# Recognizing a strand edge on a Bacillus ImmA/IrrE metallo-endopeptidase

A methionine sat in the middle of the binding site on this target, an ImmA/IrrE family metallo-endopeptidase from Bacillus. Its backbone belonged to the edge of a β-sheet, and its side chain lay between a helix and a strand of the binder, a 64-residue minibinder. All structures and binding outcomes described here were computed, and none was measured experimentally.

Target sequence: MIYTYSHLEDNVTGIYSKIGISDPHELTIENVSEKLGVTVMHGLVSSRAMQYGKEKVIILDLRLKKEKRWPVFCHEVGHLLQQAGNQLNMPNPFRIYQEWKANSFMYHFSIPTFMLQEMHLPKDINNATVTVAKTFNVSYSFAYKRLTRFFNKIYANELIYKKELIHS

Starting binder sequence: MKGVSVVIISMKQVGNVLKVIVEYSPPIESPEKDEAIIKSALEQAKKKKGPGVNLDITLVKKKN

A model of the two together, with the target as the first chain:
């Protein structure tokens, strides 16, 4: 087994399994928000996540470019899933930590590892990035950052395996 | 909320989705007032939807 899932990757996989999503074409704001029970709102206001009792709401800024809408939605899902109470009154270092966690969630929720593993990507990193960006409706730079981390993890596992063969 | 108006100006059901347009006025300058508009829009739209219907709410600023 070359690829070991992190806790974040297990969590993302578990969420999509629970809501019955397995293919990239199903990754739309409309489909995912419906299956997560999240109300989506749009307006000329900064994007954010809000919860009122059991009501989960994500506001998306109408000024977002098309290729940013899906990642920003995923970022706000990260906030909803991490909130155990009112996050607005927390100290600044905790809010910075929460934003870091939401950003990490964004990359994996928008471009899930199990979906990347099922793809037949071009071997060239630039062509692979174009393919991922089109498939997941994200910008090239966003896809490149996600895909580079994915390949770096695979390459690190291969180096460990080759090292074990040399020393055995 | 002083001087703030939040009003549904359009509703259209498309399949299992009620698309609601909510107009607000005047523009607000603080994040706290943005949340009040959002909450009011959500509360008003929820009163209009039937069982098993999902909401899609768009906030628009009133034009002069």
């Amino acid at each position: 087994m070359i690829y070991t899932y992190s806790h974040l990757e297990d969590n993302v996989t578990g969420i999509y399994s629970k809501i019955g999503i397995s293919d990239p074409h199903e990754l739309t704001i409309e489909n995912v928000s419906e299956k997560l029970g999240v109300t989506v709102m749009h307006g000329l206001v900064s994007s954010r996540a809000m919860q009122y009792g059991k009501e989960k709401v994500i506001i998306l800024d109408l000024r977002l470019k098309k290729e940013k809408r899906w990642p920003v939605f995923c970022h706000e899902v990260g906030h909803l899933l991490q909130q155990a109470g009112n996050q607005l009154n927390m100290p600044n270092p905790f809010r910075i930590y929460q934003e870091w966690k939401a950003n990490s969630f964004m990359y994996h929720f928008s471009i899930p590892t199990f979906m990347l593993q099922e793809m037949h990507l071009p071997k060239d990193i630039n062509n692979a990035t174009v393919t991922v960006a089109k498939t997941f409706n994200v910008s090239y730079s966003f896809a490149y950052k996600r895909l580079t981390r994915f390949f770096n993890k695979i390459y690190a596992n291969e180096l460990i395996y080759k090292k074990e063969l040399i020393h055995s | 909320m002083k001087g703030v108006s939040v009003v549904i100006i359009s509703m259209k059901q498309v399949g299992n989705v009620l698309k609601v347009i909510v107009e607000y006025s005047p523009p607000i300058e603080s994040p706290e007032k943005d949340e009040a508009i959002i909450k009011s829009a959500l509360e008003q739209a929820k009163k209009k939807k039937g069982p098993g219907v999902n909401l899609d709410i768009t906030l628009v600023k009133k034009k002069n």

That methionine was the target's M41. In the starting design, the binder's strand 3 paired with the backbone of target V40 and H42 on either side of it. The binder's helix 1 covered the neighboring surface, from target R48 across M50 and Y52 to E55. Each variant carried one substitution in the binder and was compared with the current lead, the best design up to that point.

## Helix 1 over the methionine

The substitution I38L increased predicted affinity, and this variant became the current lead. Isoleucine had touched target M41, M50 and I59, whereas leucine kept only M41 and I59. Elsewhere, binder P31 gained contact with target V45, R48 and I59, while binder D34 lost its salt bridge to target R48 and binder N54 its hydrogen bond to target E34. Leucine branches farther from the backbone and generally suits helices better, so it may have let the helix settle more comfortably.

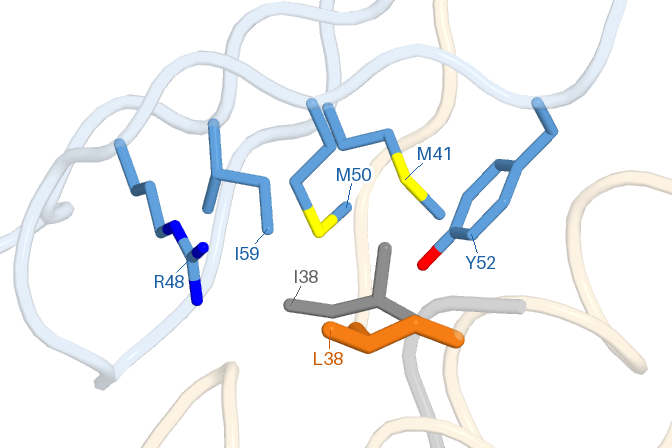
I38L with target M41, R48, M50, Y52 and I59; close-ups show the old side chain in gray, the new one in orange and target residues in blue. Throughout, dashed lines are the polar contacts of just the one model drawn; a bond that most other predictions lack is treated as absent in the text.

With L38K, predicted affinity decreased sharply, and no reliable binding arrangement emerged. Leucine had rested against target M41 and I59, nonpolar side chains that offer nothing to compensate a charge. The cost of burying lysine there was the likely cause, and leucine stayed.

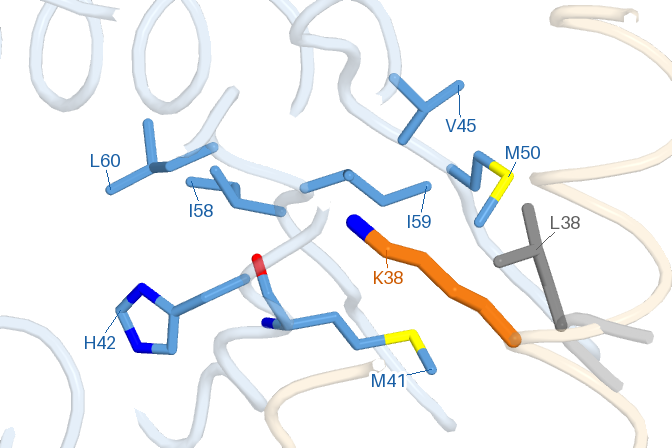
L38K, overlaid on the earlier design's pose, near target M41, V45, M50 and I59.

## The paired strand

L55W had a strongly negative predicted effect. The binder's leucine had leaned on target T39 while its backbone hydrogen-bonded to target V40. With tryptophan, the binder could not be placed with confidence, which suggested that the large indole did not fit where the strands met.

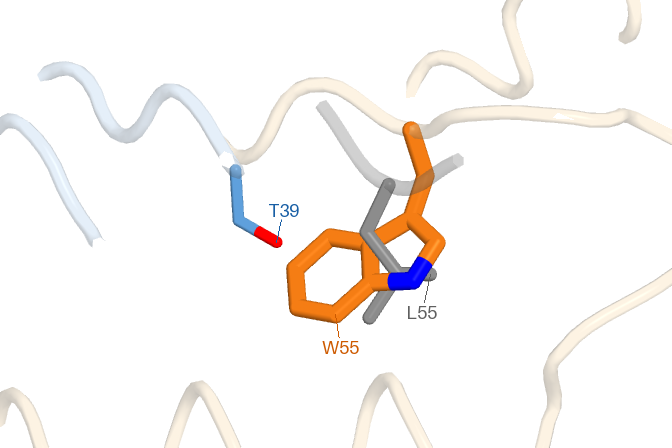
L55W beside target T39.

Predicted affinity also fell steeply with L59H, and the pose became uncertain. Binder L59 had combined a side-chain contact to target M41 with a backbone hydrogen bond to target H42. Histidine has the same backbone groups, so the probable difficulty was its polar, rigid ring beside the methionine.

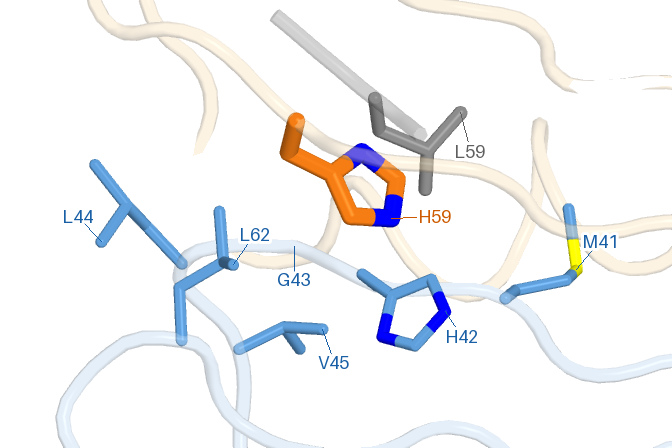
L59H, superimposed on the earlier design's pose, near target M41, H42, V45 and L62.

## The flanks of helix 1

The predicted effect of D34E was positive. In the current lead, the binder's aspartate had no steady partner on the target. Glutamate, longer by one methylene, formed a salt bridge with target R48 and lay against target V45. Binder I28 and P31 lost their contacts with V45, and P31 also left R48, but the extra reach apparently outweighed this. I38L/D34E became the current lead.

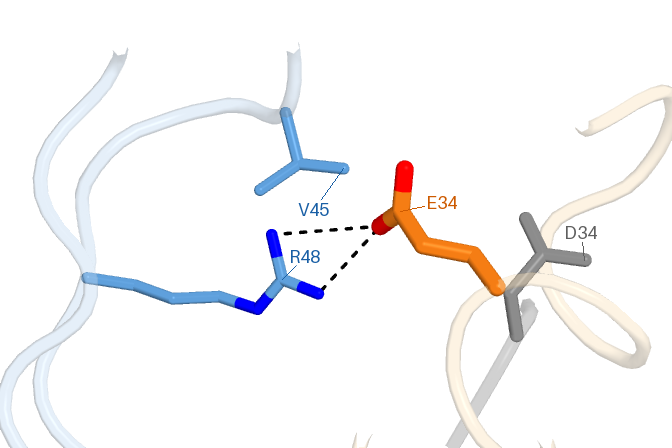
D34E with target V45 and R48.

K39R left predicted affinity essentially unchanged. Lysine and arginine both lay against target Y52, and either long, positively charged side chain seemed adequate beside that aromatic ring. The lysine was retained.

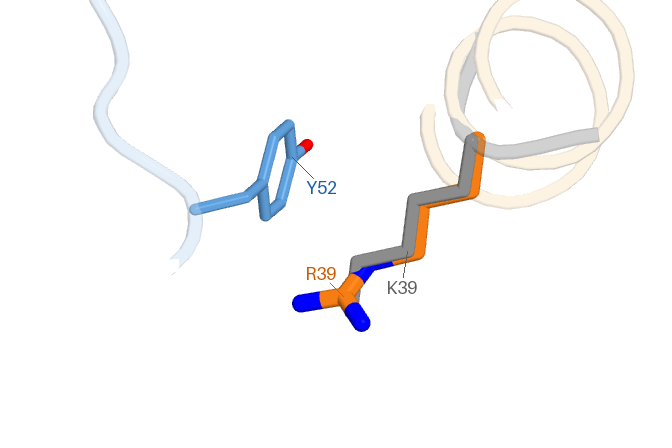
K39R next to target Y52.

## Beside the target's histidine

The predicted effect of D56T was neutral, and it was not carried forward. The binder's aspartate had hydrogen-bonded to target H42, while threonine only grazed target V40 and H42. That hydrogen bond therefore appeared to contribute little, as is common where water competes for the same groups.

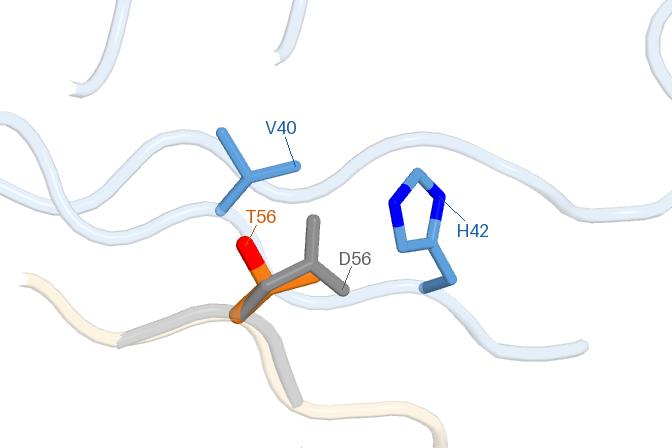
D56T with target V40 and H42.

## The arginine and the nonpolar patch

E34L decreased predicted affinity greatly and left the binding mode unresolved. It removed the carboxylate that had paired with target R48, although leucine might in principle have kept the contact with target V45. Loss of the salt bridge was probably not the whole explanation, since the earlier aspartate had been tolerated without a steady one. A negative charge near the arginine, or simply a polar surface there, may have mattered as well.

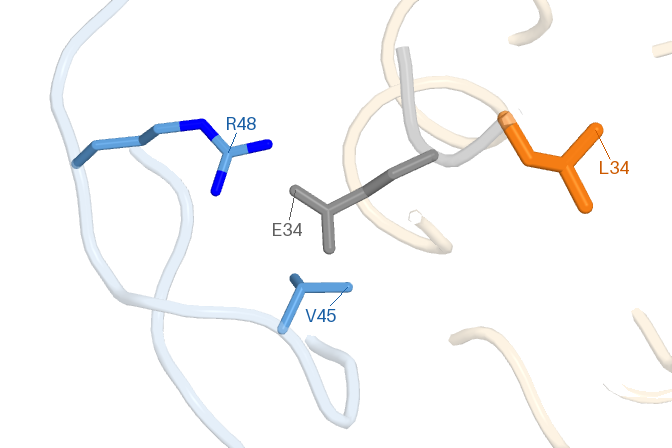
E34L, placed on the earlier design's pose, with target V45 and R48.

For L38F the predicted effect was negative, though the complex held together. Phenylalanine kept leucine's contacts with target M41 and I59 and also reached target V45. Binder L42 gained contact with target M41 and binder K46 formed a salt bridge with target E55, but binder L55 came away from target T39. The larger ring may have shifted the binder at the expense of the strand's fit, so leucine remained.

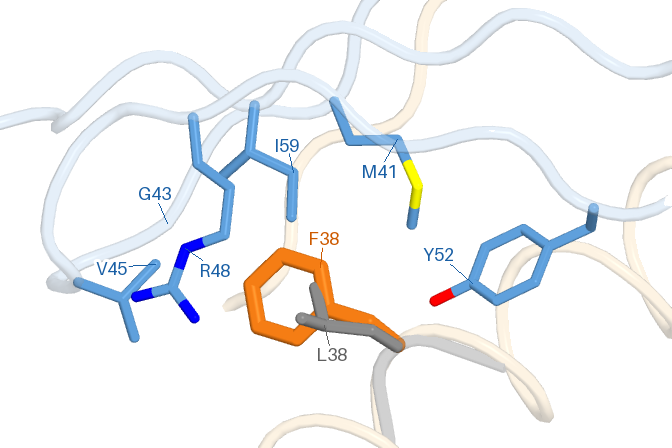
L38F among target M41, G43, V45, R48, Y52 and I59.

## Along strand 3

I57Y brought a large decrease in predicted affinity, with no dependable pose. Binder I57 had occupied the center of the strand pairing, hydrogen-bonding through its backbone to target V40 and H42 and touching target M41 with its side chain. Tyrosine is compatible with strands, so its bulk or its hydroxyl was the likelier problem in this confined position.

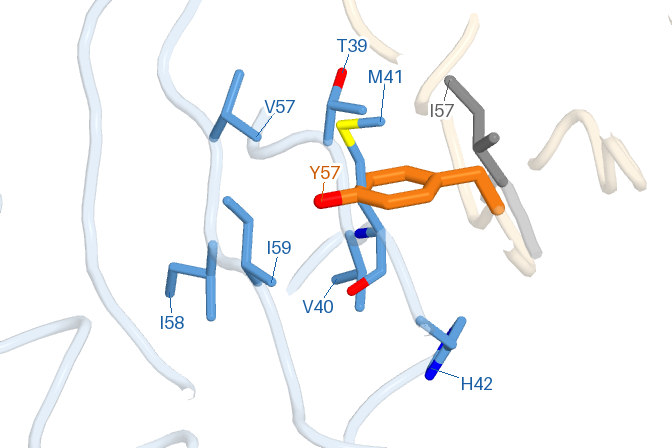
I57Y, overlaid on the earlier design's pose, near target T39, V40, M41, H42 and I59.

The predicted effect of L55K was likewise strongly negative, and the binder had no well-defined position. Lysine replaced the leucine that had met target T39 and paired with the backbone of target V40. Taken with the tryptophan result, this suggested a need for a side chain that was both nonpolar and moderate in size.

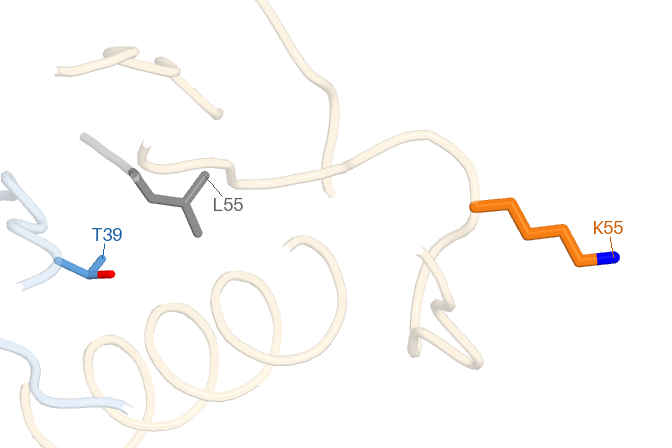
L55K, set on the earlier design's pose, beside target T39.

D56V made no appreciable difference to predicted affinity, and the aspartate stayed. Like threonine, valine gave up the hydrogen bond to target H42 and merely brushed target V40 and H42. Contacts appeared between binder K46 and target E55 (a salt bridge) and between binder L59 and target M41, without net benefit. A small side chain seemed sufficient here, whether polar or not.

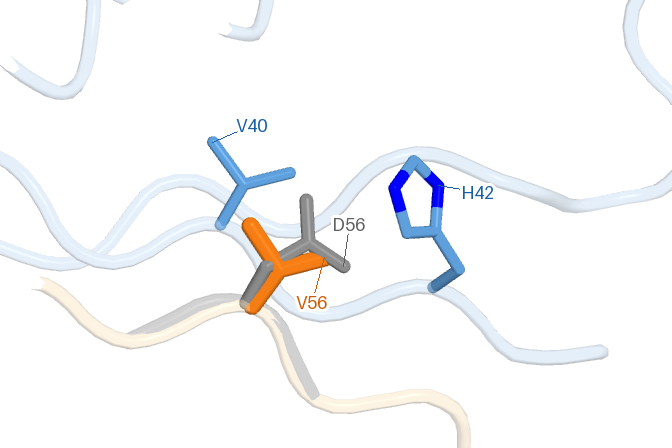
D56V beside target V40 and H42.

## The rim of the interface

Predicted affinity held steady with K61V, which was not adopted. Neither lysine nor valine, farther along the binder's strand 3, made a lasting contact with the target, consistent with a position outside the working interface.

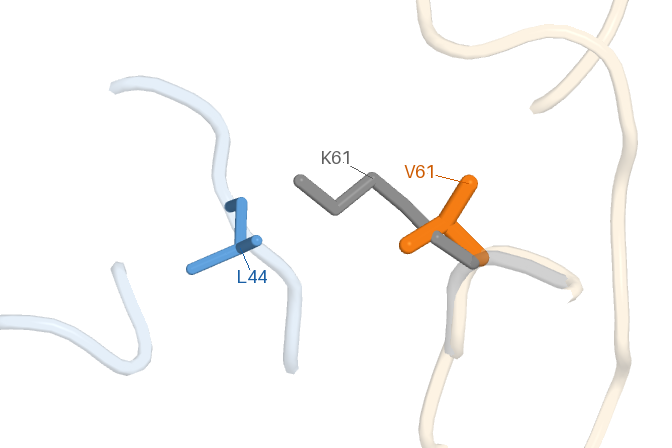
K61V with target L44.

N16R was also neutral in its predicted effect. The asparagine, in a binder loop, had touched the target's E34, and arginine kept that contact while adding a salt bridge to it. An ion pair at the rim may barely repay the cost of shedding water and fixing a flexible side chain. The current lead kept its asparagine.

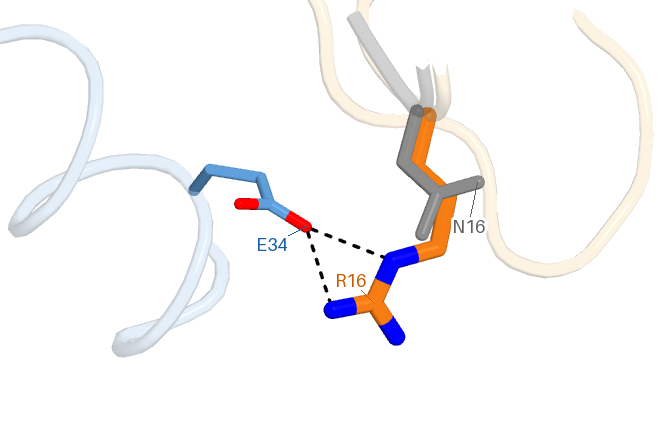
N16R with the target's E34.

## The histidine and arginine sides of the site

D56L decreased predicted affinity. Leucine exchanged aspartate's hydrogen bond to target H42 for a nonpolar contact with the same residue, and binder L59 gained contact with target M41. Threonine and valine had lost that bond without penalty, so leucine's greater reach or different shape was the more plausible cause.

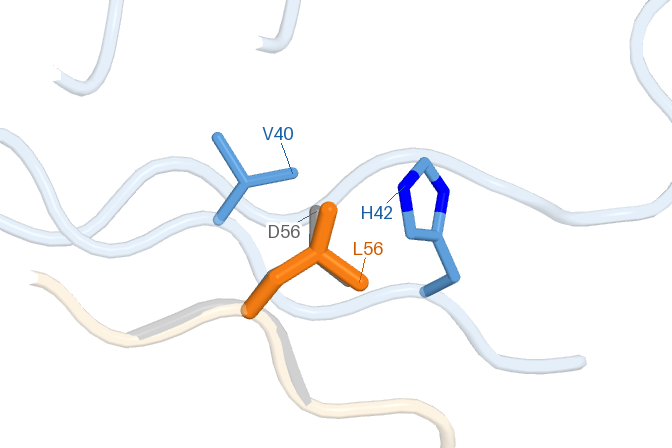
L56 and the aspartate it replaced in D56L, with target V40 and H42.

The predicted effect of D56F was negative too. In place of the hydrogen bond, the ring spread across target I29, E30, V40 and H42, and binder L59 again met target M41. These added contacts did not explain the decrease, although a large nonpolar group may have crowded the strand edge or screened the charge of E30 from water. Aspartate was kept.

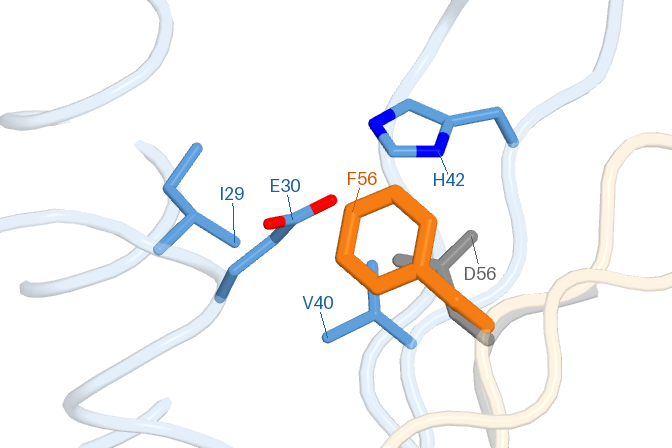
D56F among target I29, E30, V40 and H42.

With E34V, predicted affinity dropped markedly and no convincing complex was modelled. Valine could not reproduce the binder glutamate's salt bridge to target R48, and its short, β-branched side chain is poorly suited to a helix. Because helix-friendly leucine had fared similarly, loss of the acidic group was the more likely shared cause.

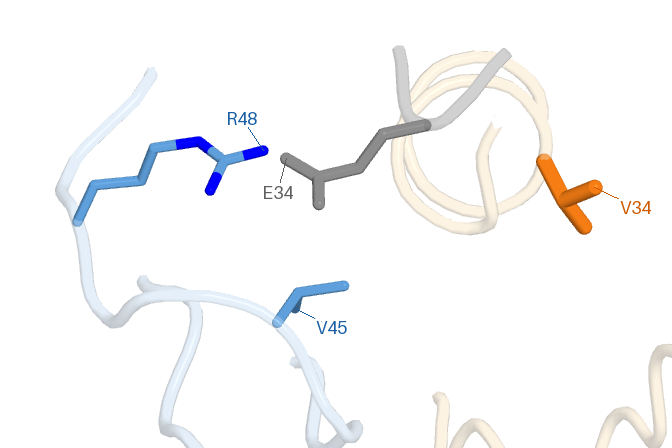
E34V, superimposed on the earlier design's pose, with target V45 and R48.

## What the target favored

The best design overall was I38L/D34E, with a confidently modelled interface and a predicted affinity far above that of the starting binder.

Final binder sequence: MKGVSVVIISMKQVGNVLKVIVEYSPPIESPEKEEAILKSALEQAKKKKGPGVNLDITLVKKKN

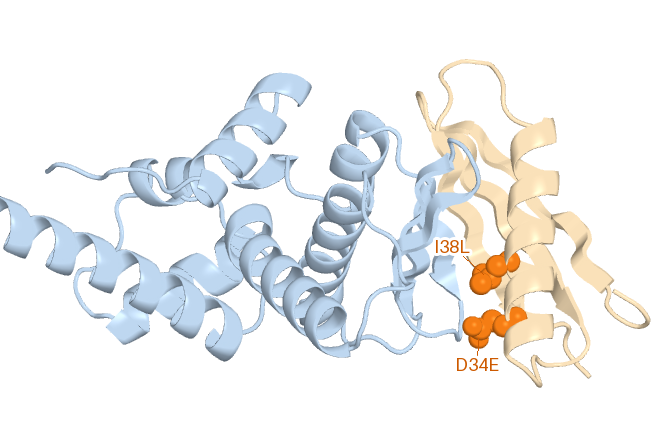
The whole final complex, with the target in pale blue, the binder in pale orange and the side chains that differ from the start as orange spheres.

The predictions favored a binder strand paired with the backbone of target V40 and H42, carrying aliphatic side chains at binder L55, I57 and L59 along target T39 and M41. On the binder's helix, they favored leucine at position 38, over target M41 and I59, and glutamate at position 34, long enough to pass target V45 and pair with R48. Binder E35, K39, L42 and K46 extended the interface over target Y52, V57 and E55, though of these only K39 was varied.

There was latitude at the margins, where arginine at binder positions 16 or 39, valine at 61, and threonine or valine at 56 left predicted affinity about the same. The substitutions to avoid were lysine or bulky aromatic rings in the aliphatic core, histidine at binder position 59, nonpolar residues at 34, and large nonpolar ones at 56. Throughout, the computed outcomes favored side chains matched in size and charge to their surroundings over those that simply touched more of the target.